# Fitting a minibinder to a TetR-type protein, one side chain at a time

The target is an HTH tetR-type domain-containing protein: MDSFMELSGEKEFKDITVKDITTEAMINRATFYYHFEDIYDLLEKILSEVLLVNLDCEFYQNEELNEEAFISIFIAITNFQKSLSNRCLRGYEDTIARIIREQLEIIFYKMLLNQHPTKDEQSLKVTAVMLSWGIYGASVEWRRNGKKVSPEEFIKLAIPFSS

The starting design is a 69-residue minibinder: SVSLSKILKIMERLLTRVVRKARARGDPDASRLAKLLIKQLVELFIPDDEDTDDVRRKIRRVHRRVMAQ

A model of the two together, with the target as the first chain:
């Protein structure tokens, strides 16, 4: 299943190569490879920059992970997803999911460490991973079924299990 | 959704970083690399039916600002 799903996603990019985009842009492939490893690395770098802009003002403070921070992070993720074209959301779904989860892991880990500076590293990491999957999953559900309410109202439905 | 203004700010920030790195290495393709990034950002963030002359004019303005630095 994973190989089939990846092949299906990559089928949209089967005819798109580094040669294709560098030829269109009229740059040397060596210039491209100095900056990017491949097409997916290019896309990941672009999407990550957009995600970081949506998160910077809310999450790079010296804050602990509390309810307000949790809600703010969810709102930032939904805003990031809203900024993407439908073609991007359909064509790069797996890449988008990974970028979101990986950045969330970094952010949650840092906030959990601020909150629990003497807790063992593995415990904080496992918690950060679980929260990252949870936030991403909630964002997918909000987009599918929850848009009748704001992202803030939606994610608050999950908060009672965390108090 | 994300405003055009926010997308243009992201575009300028990313282009500035990449162009400065390319220029520091003496790469002759800095402007073309910037155009490649612009094309990808448009494909990712600008719906086909919203890719107007006004949007394109604003994007060209960002490109000129980045290259003038």
């Amino acid at each position: 299943m994973d190989s089939f799903m990846e092949l299906s996603g990559e089928k949209e990019f089967k005819d798109i190569t580094v040669k294709d985009i560098t030829t269109e842009a009229m740059i040397n492939r060596a210039t491209f490879y100095y900056h990017f490893e491949d097409i997916y690395d290019l896309l990941e770098k672009i999407l990550s920059e957009v995600l970081l802009v949506n998160l910077d003002c809310e999450f790079y403070q010296n804050e602990e992970l509390n309810e307000e921070a949790f809600i703010s992070i969810f709102i930032a993720i939904t805003n990031f997803q809203k900024s993407l074209s439908n073609r991007c959301l359909r064509g790069y779904e797996d890449t988008i999911a990974r970028i979101i989860r990986e950045q969330l892991e970094i952010i949650f880990y840092k906030m959990l460490l601020n909150q629990h500076p003497t807790k063992d590293e593995q415990s904080l990491k496992v918690t950060a991973v679980m929260l990252s999957w949870g936030i991403y999953g909630a964002s997918v559900e909000w987009r599918r079924n929850g848009k009748k309410v704001s992202p803030e109202e939606f994610i608050k439905l999950a908060i009672p299990f965390s108090s | 959704s994300v405003s055009l203004s926010k997308i243009l700010k992201i575009m300028e920030r990313l282009l500035t970083r990449v162009v400065r790195k390319a220029r520091a290495r003496g790469d002759p393709d800095a402007s073309r690399l910037a155009k490649l990034l612009i094309k990808q950002l448009v494909e990712l963030f600008i719906p086909d039916d919203e890719d107007t002359d006004d949007v394109r004019r604003k994007i060209r303005r960002v490109h000129r600002r980045v290259m003038a630095q």

The binder meets the target mainly through two helices. Helix 1 lies against target residues Y34, H35, I46, E49, V50 and V53. Helix 2 runs from the target's E24, M26 and I27, past F36 and I46, to the region around L84. All structures and binding outcomes here come from computation, and none has been measured.

## Along the two helices

Binder K21, in helix 1, rests against the target's Y34 and H35. Before K21→R goes on an order sheet, does it hurt binding?

Prediction: No, it is essentially neutral, and K21 stays. The variant cannot be placed reliably on the target, so its contacts are unknown, though one long, positive side chain may simply stand in for another.

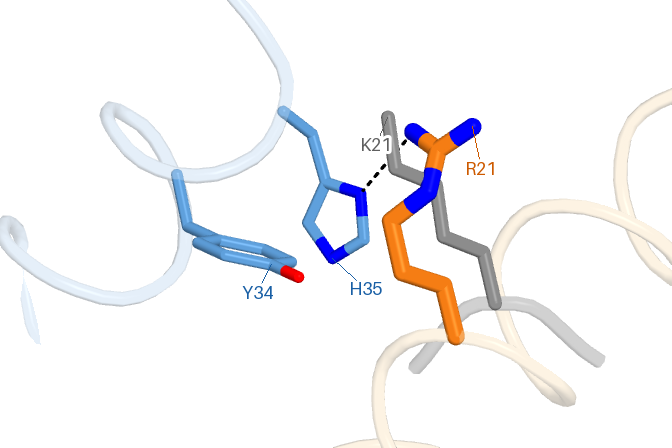
K21→R beside target Y34 and H35, with the old side chain in gray, the new one in orange and target residues in blue. Here and below, any dashes link polar atoms that lie close in one sampled model; the text follows the consensus of the predictions, so the two can differ.

Binder L44, in helix 2, touches target L43, I46, C88 and Y92, while its backbone hydrogen-bonds to S85. Does L44→V give the target a stronger partner?

Prediction: No, an equivalent one, so L44 stays. The shorter valine loses target L43 and Y92 but keeps I46, C88 and the backbone bonding, which may be enough here.

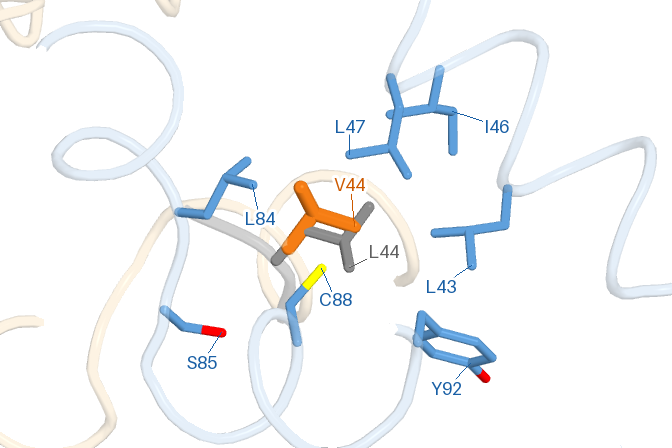
L44→V among target L43, I46, L47, L84, S85, C88 and Y92.

Binder L41, also in helix 2, leans on target I46. Does L41→I make the binder bind better?

Prediction: Yes, binding goes up sharply, and this becomes the best design so far. Isoleucine touches the same I46, while elsewhere binder V2 gains target V50 and N54, and binder L36 gains target T22. Moving the side chain's branch closer to the backbone may seat the whole binder differently, but the local contact alone doesn't explain the gain.

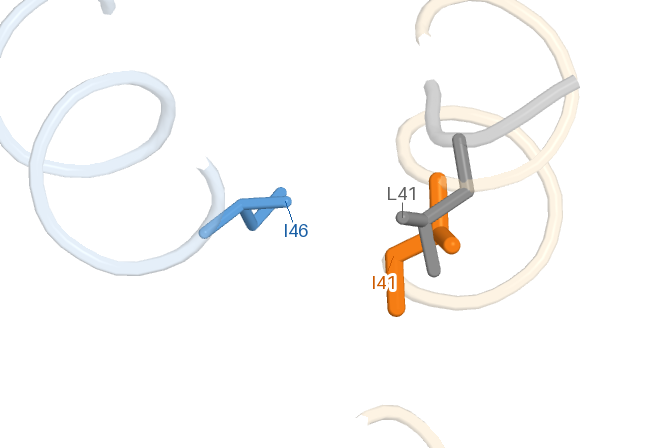
L41→I next to target I46.

## Around the target's M26 and H35

Binder R32, early in helix 2, lies against target M26 and I27 and hydrogen-bonds to the M26 backbone. Does R32→E strengthen or weaken the complex?

Prediction: It weakens it greatly, and R32 stays. Glutamate keeps target I27 but loses M26 entirely. Its carboxylate cannot donate a hydrogen bond as arginine does, which is a likely cause. New links from binder D29 to target T31 and from binder R60 to target D2 do not compensate.

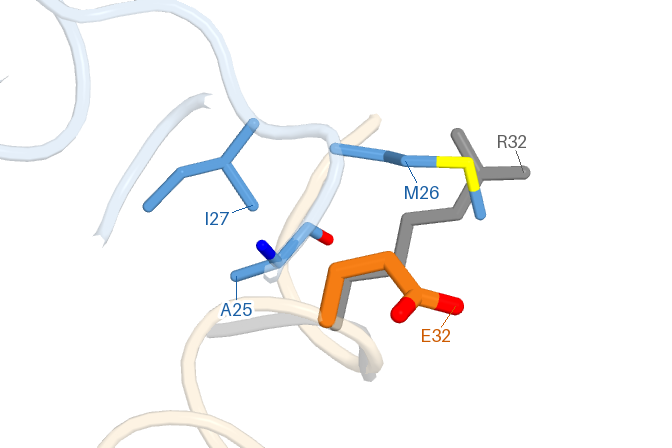
R32→E with target A25, M26 and I27.

Next door, binder L33 touches target H35. Is L33→Y a good idea or a bad one for binding?

Prediction: A bad idea, as binding drops steeply, and the edit is set aside. No trustworthy arrangement of the complex emerges, so it is only a guess that tyrosine's ring and hydroxyl are too bulky for this spot.

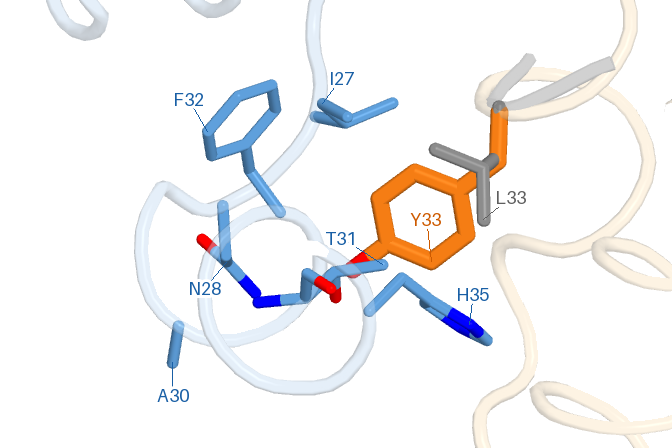
L33→Y laid onto the earlier design's pose, near target I27, N28, A30, T31, F32 and H35.

Binder R32 offers target M26 and I27 a long stem and a hydrogen-bonding tip. Does R32→M, long but uncharged, improve recognition of the target?

Prediction: No, recognition is much worse, so arginine remains. Methionine touches only target I27, and binder L36 slips off target T22. With the bond to the M26 backbone gone, length and flexibility appear insufficient.

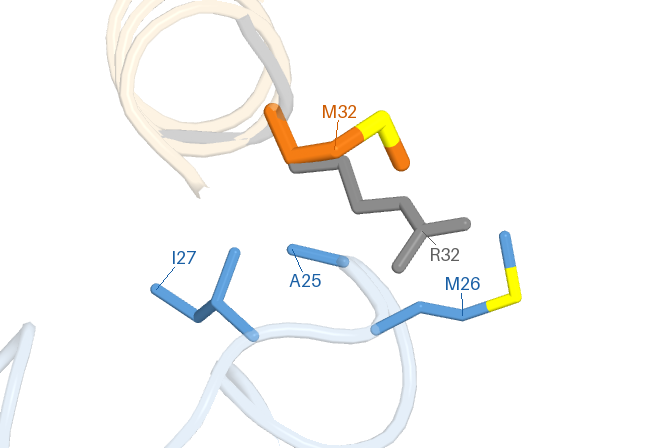
R32→M with target A25, M26 and I27.

## The N-terminus and the middle of helix 2

In the best design so far, binder S1 touches target S83 and hydrogen-bonds through its backbone to target N79. Would ordering S1→T mean giving up any binding?

Prediction: No, it makes little difference, and S1 is retained. Threonine keeps the N79 bond and trades target S83 for K82. A bond made by the backbone plausibly cares little about the side chain.

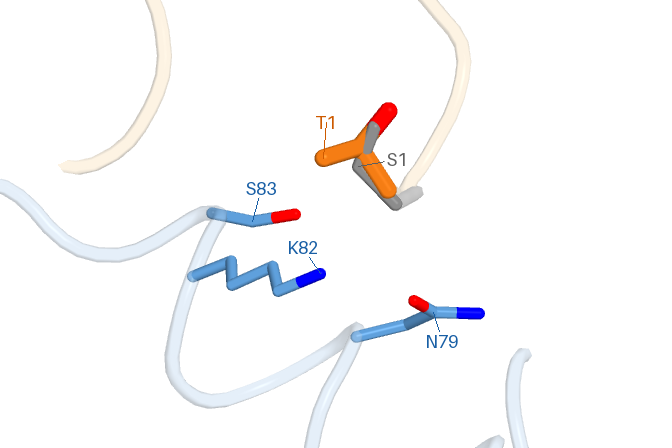
S1→T near target N79, K82 and S83.

Binder L37 sits against the aromatic side chain of target F36. Does L37→I give the target a stronger partner than the best design so far?

Prediction: Yes, a stronger one, and I37 is carried forward with I41. Isoleucine still meets F36, while binder S1 gains target K82 and binder K6 loses target V53. Its shape may suit the ring better, though these contacts offer no clear explanation.

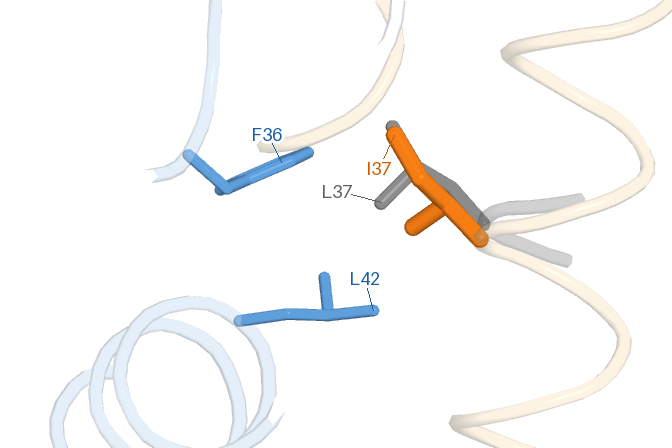
L37→I beside target F36 and L42.

## The start of helix 2

Binder R32 still has its contacts with target I27 and M26, including the backbone hydrogen bond. Does R32→V make the binder bind better?

Prediction: No, it binds far worse, and valine is dropped. The modelled complex is too uncertain to read contacts from. Chemically, valine is short and has no side-chain donor, so it presumably cannot replace that bond.

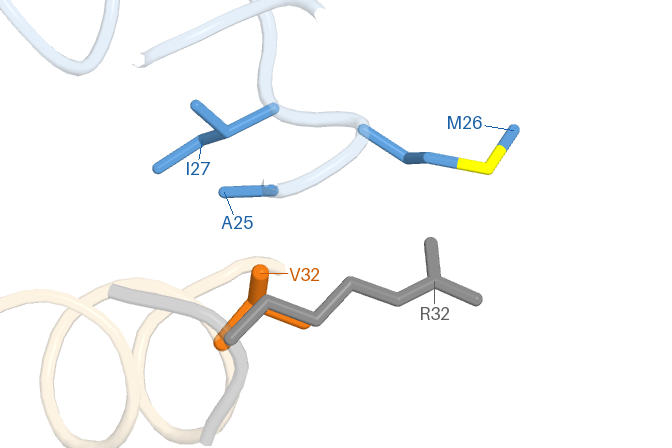
R32→V with target A25, M26 and I27.

R32→F puts a large, flat ring where the binder's arginine meets target M26 and I27. Does it strengthen or weaken the complex?

Prediction: It weakens it severely, so R32 stays. This variant also lacks a dependable placement. Phenylalanine brings bulk without a hydrogen-bond donor, which suggests that filling space is not enough.

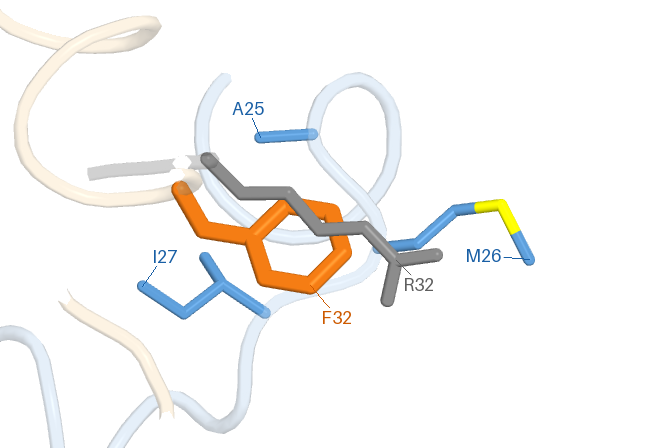
R32→F with target A25, M26 and I27.

Binder L33 presents a medium-sized, nonpolar side chain to target H35. Is L33→F a good or bad idea for binding?

Prediction: A bad one. Binding drops, and L33 stays. Phenylalanine reaches target I27, T31, F32 and F36 as well as H35, so touching more residues need not mean fitting better. The ring may crowd the site, and tyrosine's extra hydroxyl could explain that variant's larger predicted loss.

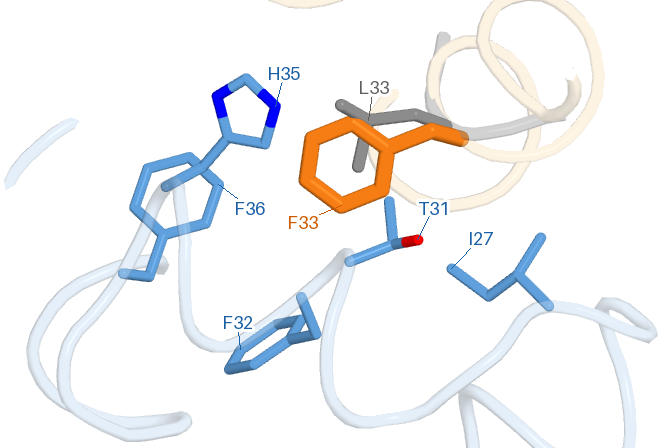
L33→F among target I27, T31, F32, H35 and F36.

L33→T replaces the same binder leucine, against target H35, with something smaller and more polar. Does it improve recognition?

Prediction: No, recognition worsens greatly, and leucine is kept. Threonine only grazes target I27, T31 and H35. Nearby, binder D27 loses target T31 and binder L36 loses target T22. Taken with the aromatic variants, this points to a site suited to a nonpolar side chain of intermediate size.

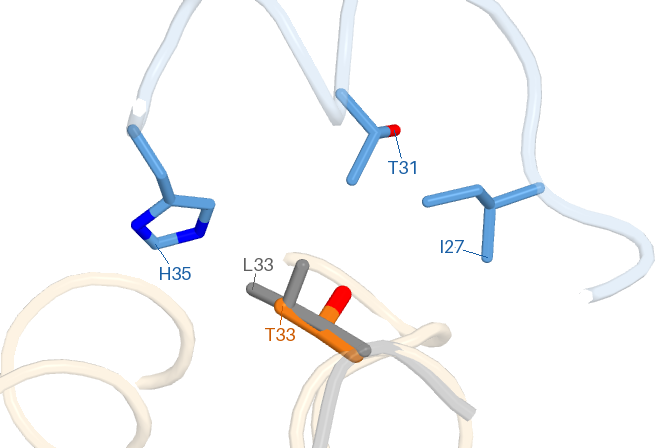
L33→T near target I27, T31 and H35.

R32→L swaps the binder's arginine, bonded to target M26 and resting on I27, for a helix-friendly hydrophobic residue. Before anyone orders it, does it hurt binding?

Prediction: Yes, binding suffers badly, and R32 remains. Leucine touches both M26 and I27 but makes no hydrogen bond, and farther away binder F45 loses target F80. Because the local packing partners survive, arginine's bonding tip, perhaps together with its charge, looks like the missing ingredient.

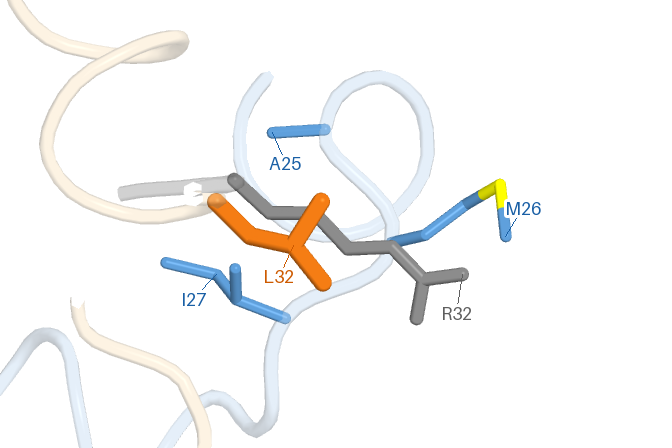
R32→L with target A25, M26 and I27.

## The N-terminus and helix 1

Binder S1 now lies against target K82 and S83. Does S1→M give the target a stronger partner?

Prediction: No, a comparable one, so serine stays. Methionine touches K82 and its backbone bonds to target N79, while binder K6 regains target V53. As with threonine, the end of the chain seems free enough to accommodate the change.

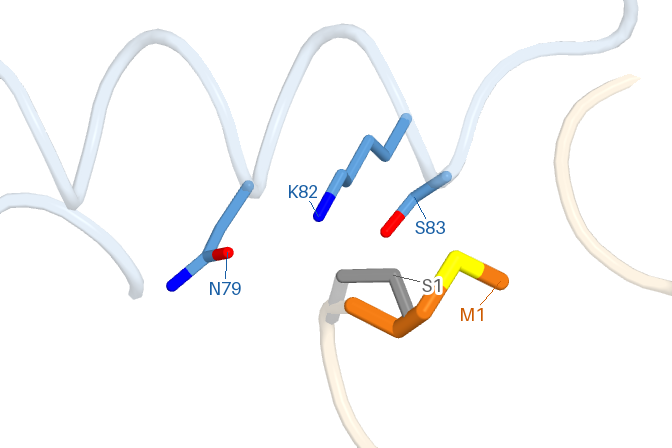
S1→M near target N79, K82 and S83.

Binder I10, in helix 1, presses against E49, V50 and V53 on a target helix. Does I10→A make the binder bind better?

Prediction: Yes, binding goes up by a wide margin, and A10 joins I37 and I41. Alanine keeps all the same neighbours. Binder V2 gains target F80 and binder K6 gains target V53 and N54, although some contacts go, including binder Q40 with target L42 and binder E43's backbone bond to target S85. A small side chain may let the helices settle closer, and alanine also favors helix formation.

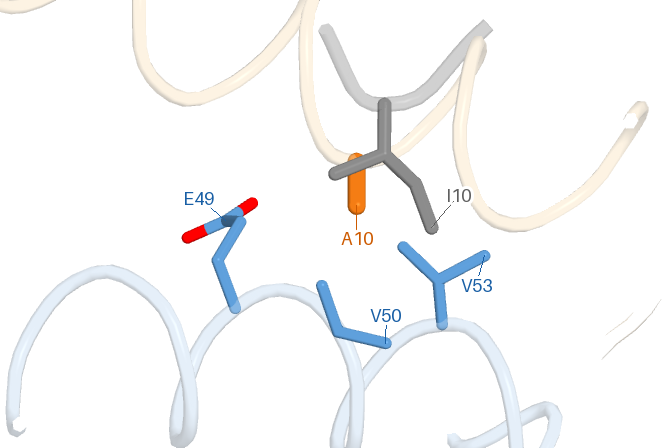
I10→A facing target E49, V50 and V53.

Binder A10 reaches target E49, V50 and V53 with just a methyl group for a side chain. Does A10→M strengthen or weaken the complex?

Prediction: It weakens it sharply, so A10 stays. Methionine keeps E49 and V50 but loses V53, while binder K6 loses target N54 and binder K9 loses target V53. Like isoleucine, it may act as a wedge between the helices.

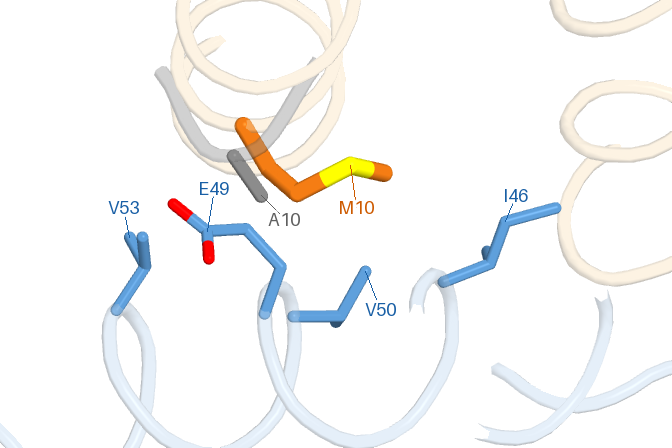
A10→M facing target I46, E49, V50 and V53.

## What this target wants from a binder

The best design overall carries I10→A + L37→I + L41→I. It is predicted to bind far better than the start, and its interface is modelled with confidence.

Its sequence is: SVSLSKILKAMERLLTRVVRKARARGDPDASRLAKLIIKQIVELFIPDDEDTDDVRRKIRRVHRRVMAQ

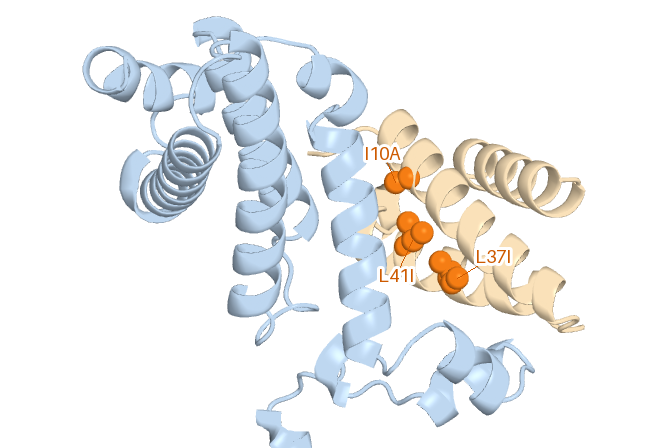
The whole final complex, with the target in pale blue, the binder in pale orange and the side chains from I10→A + L37→I + L41→I as orange spheres.

On binder helix 1, the predictions favor alanine over larger side chains at position 10, opposite target V50 and V53. Nearby, binder R13 and R17 form salt bridges with target E49, though no variant tests them.

On helix 2, they favor arginine at 32 to hydrogen-bond with the target's M26 backbone, and leucine at 33 against target H35. Isoleucine is preferred to leucine at 37 and 41, facing target F36 and I46. Binder L36 and F45, both unedited, add broad hydrophobic contact around target I21 and L84 respectively. Binder positions 1, 21 and 44 appear tolerant of the few edits tried.

The predictions argue against bulk at binder position 10, acidic or nonpolar replacements at 32, and aromatic or small polar residues at 33. They favor side chains whose size and shape match the site, even when a larger one would touch more of the target.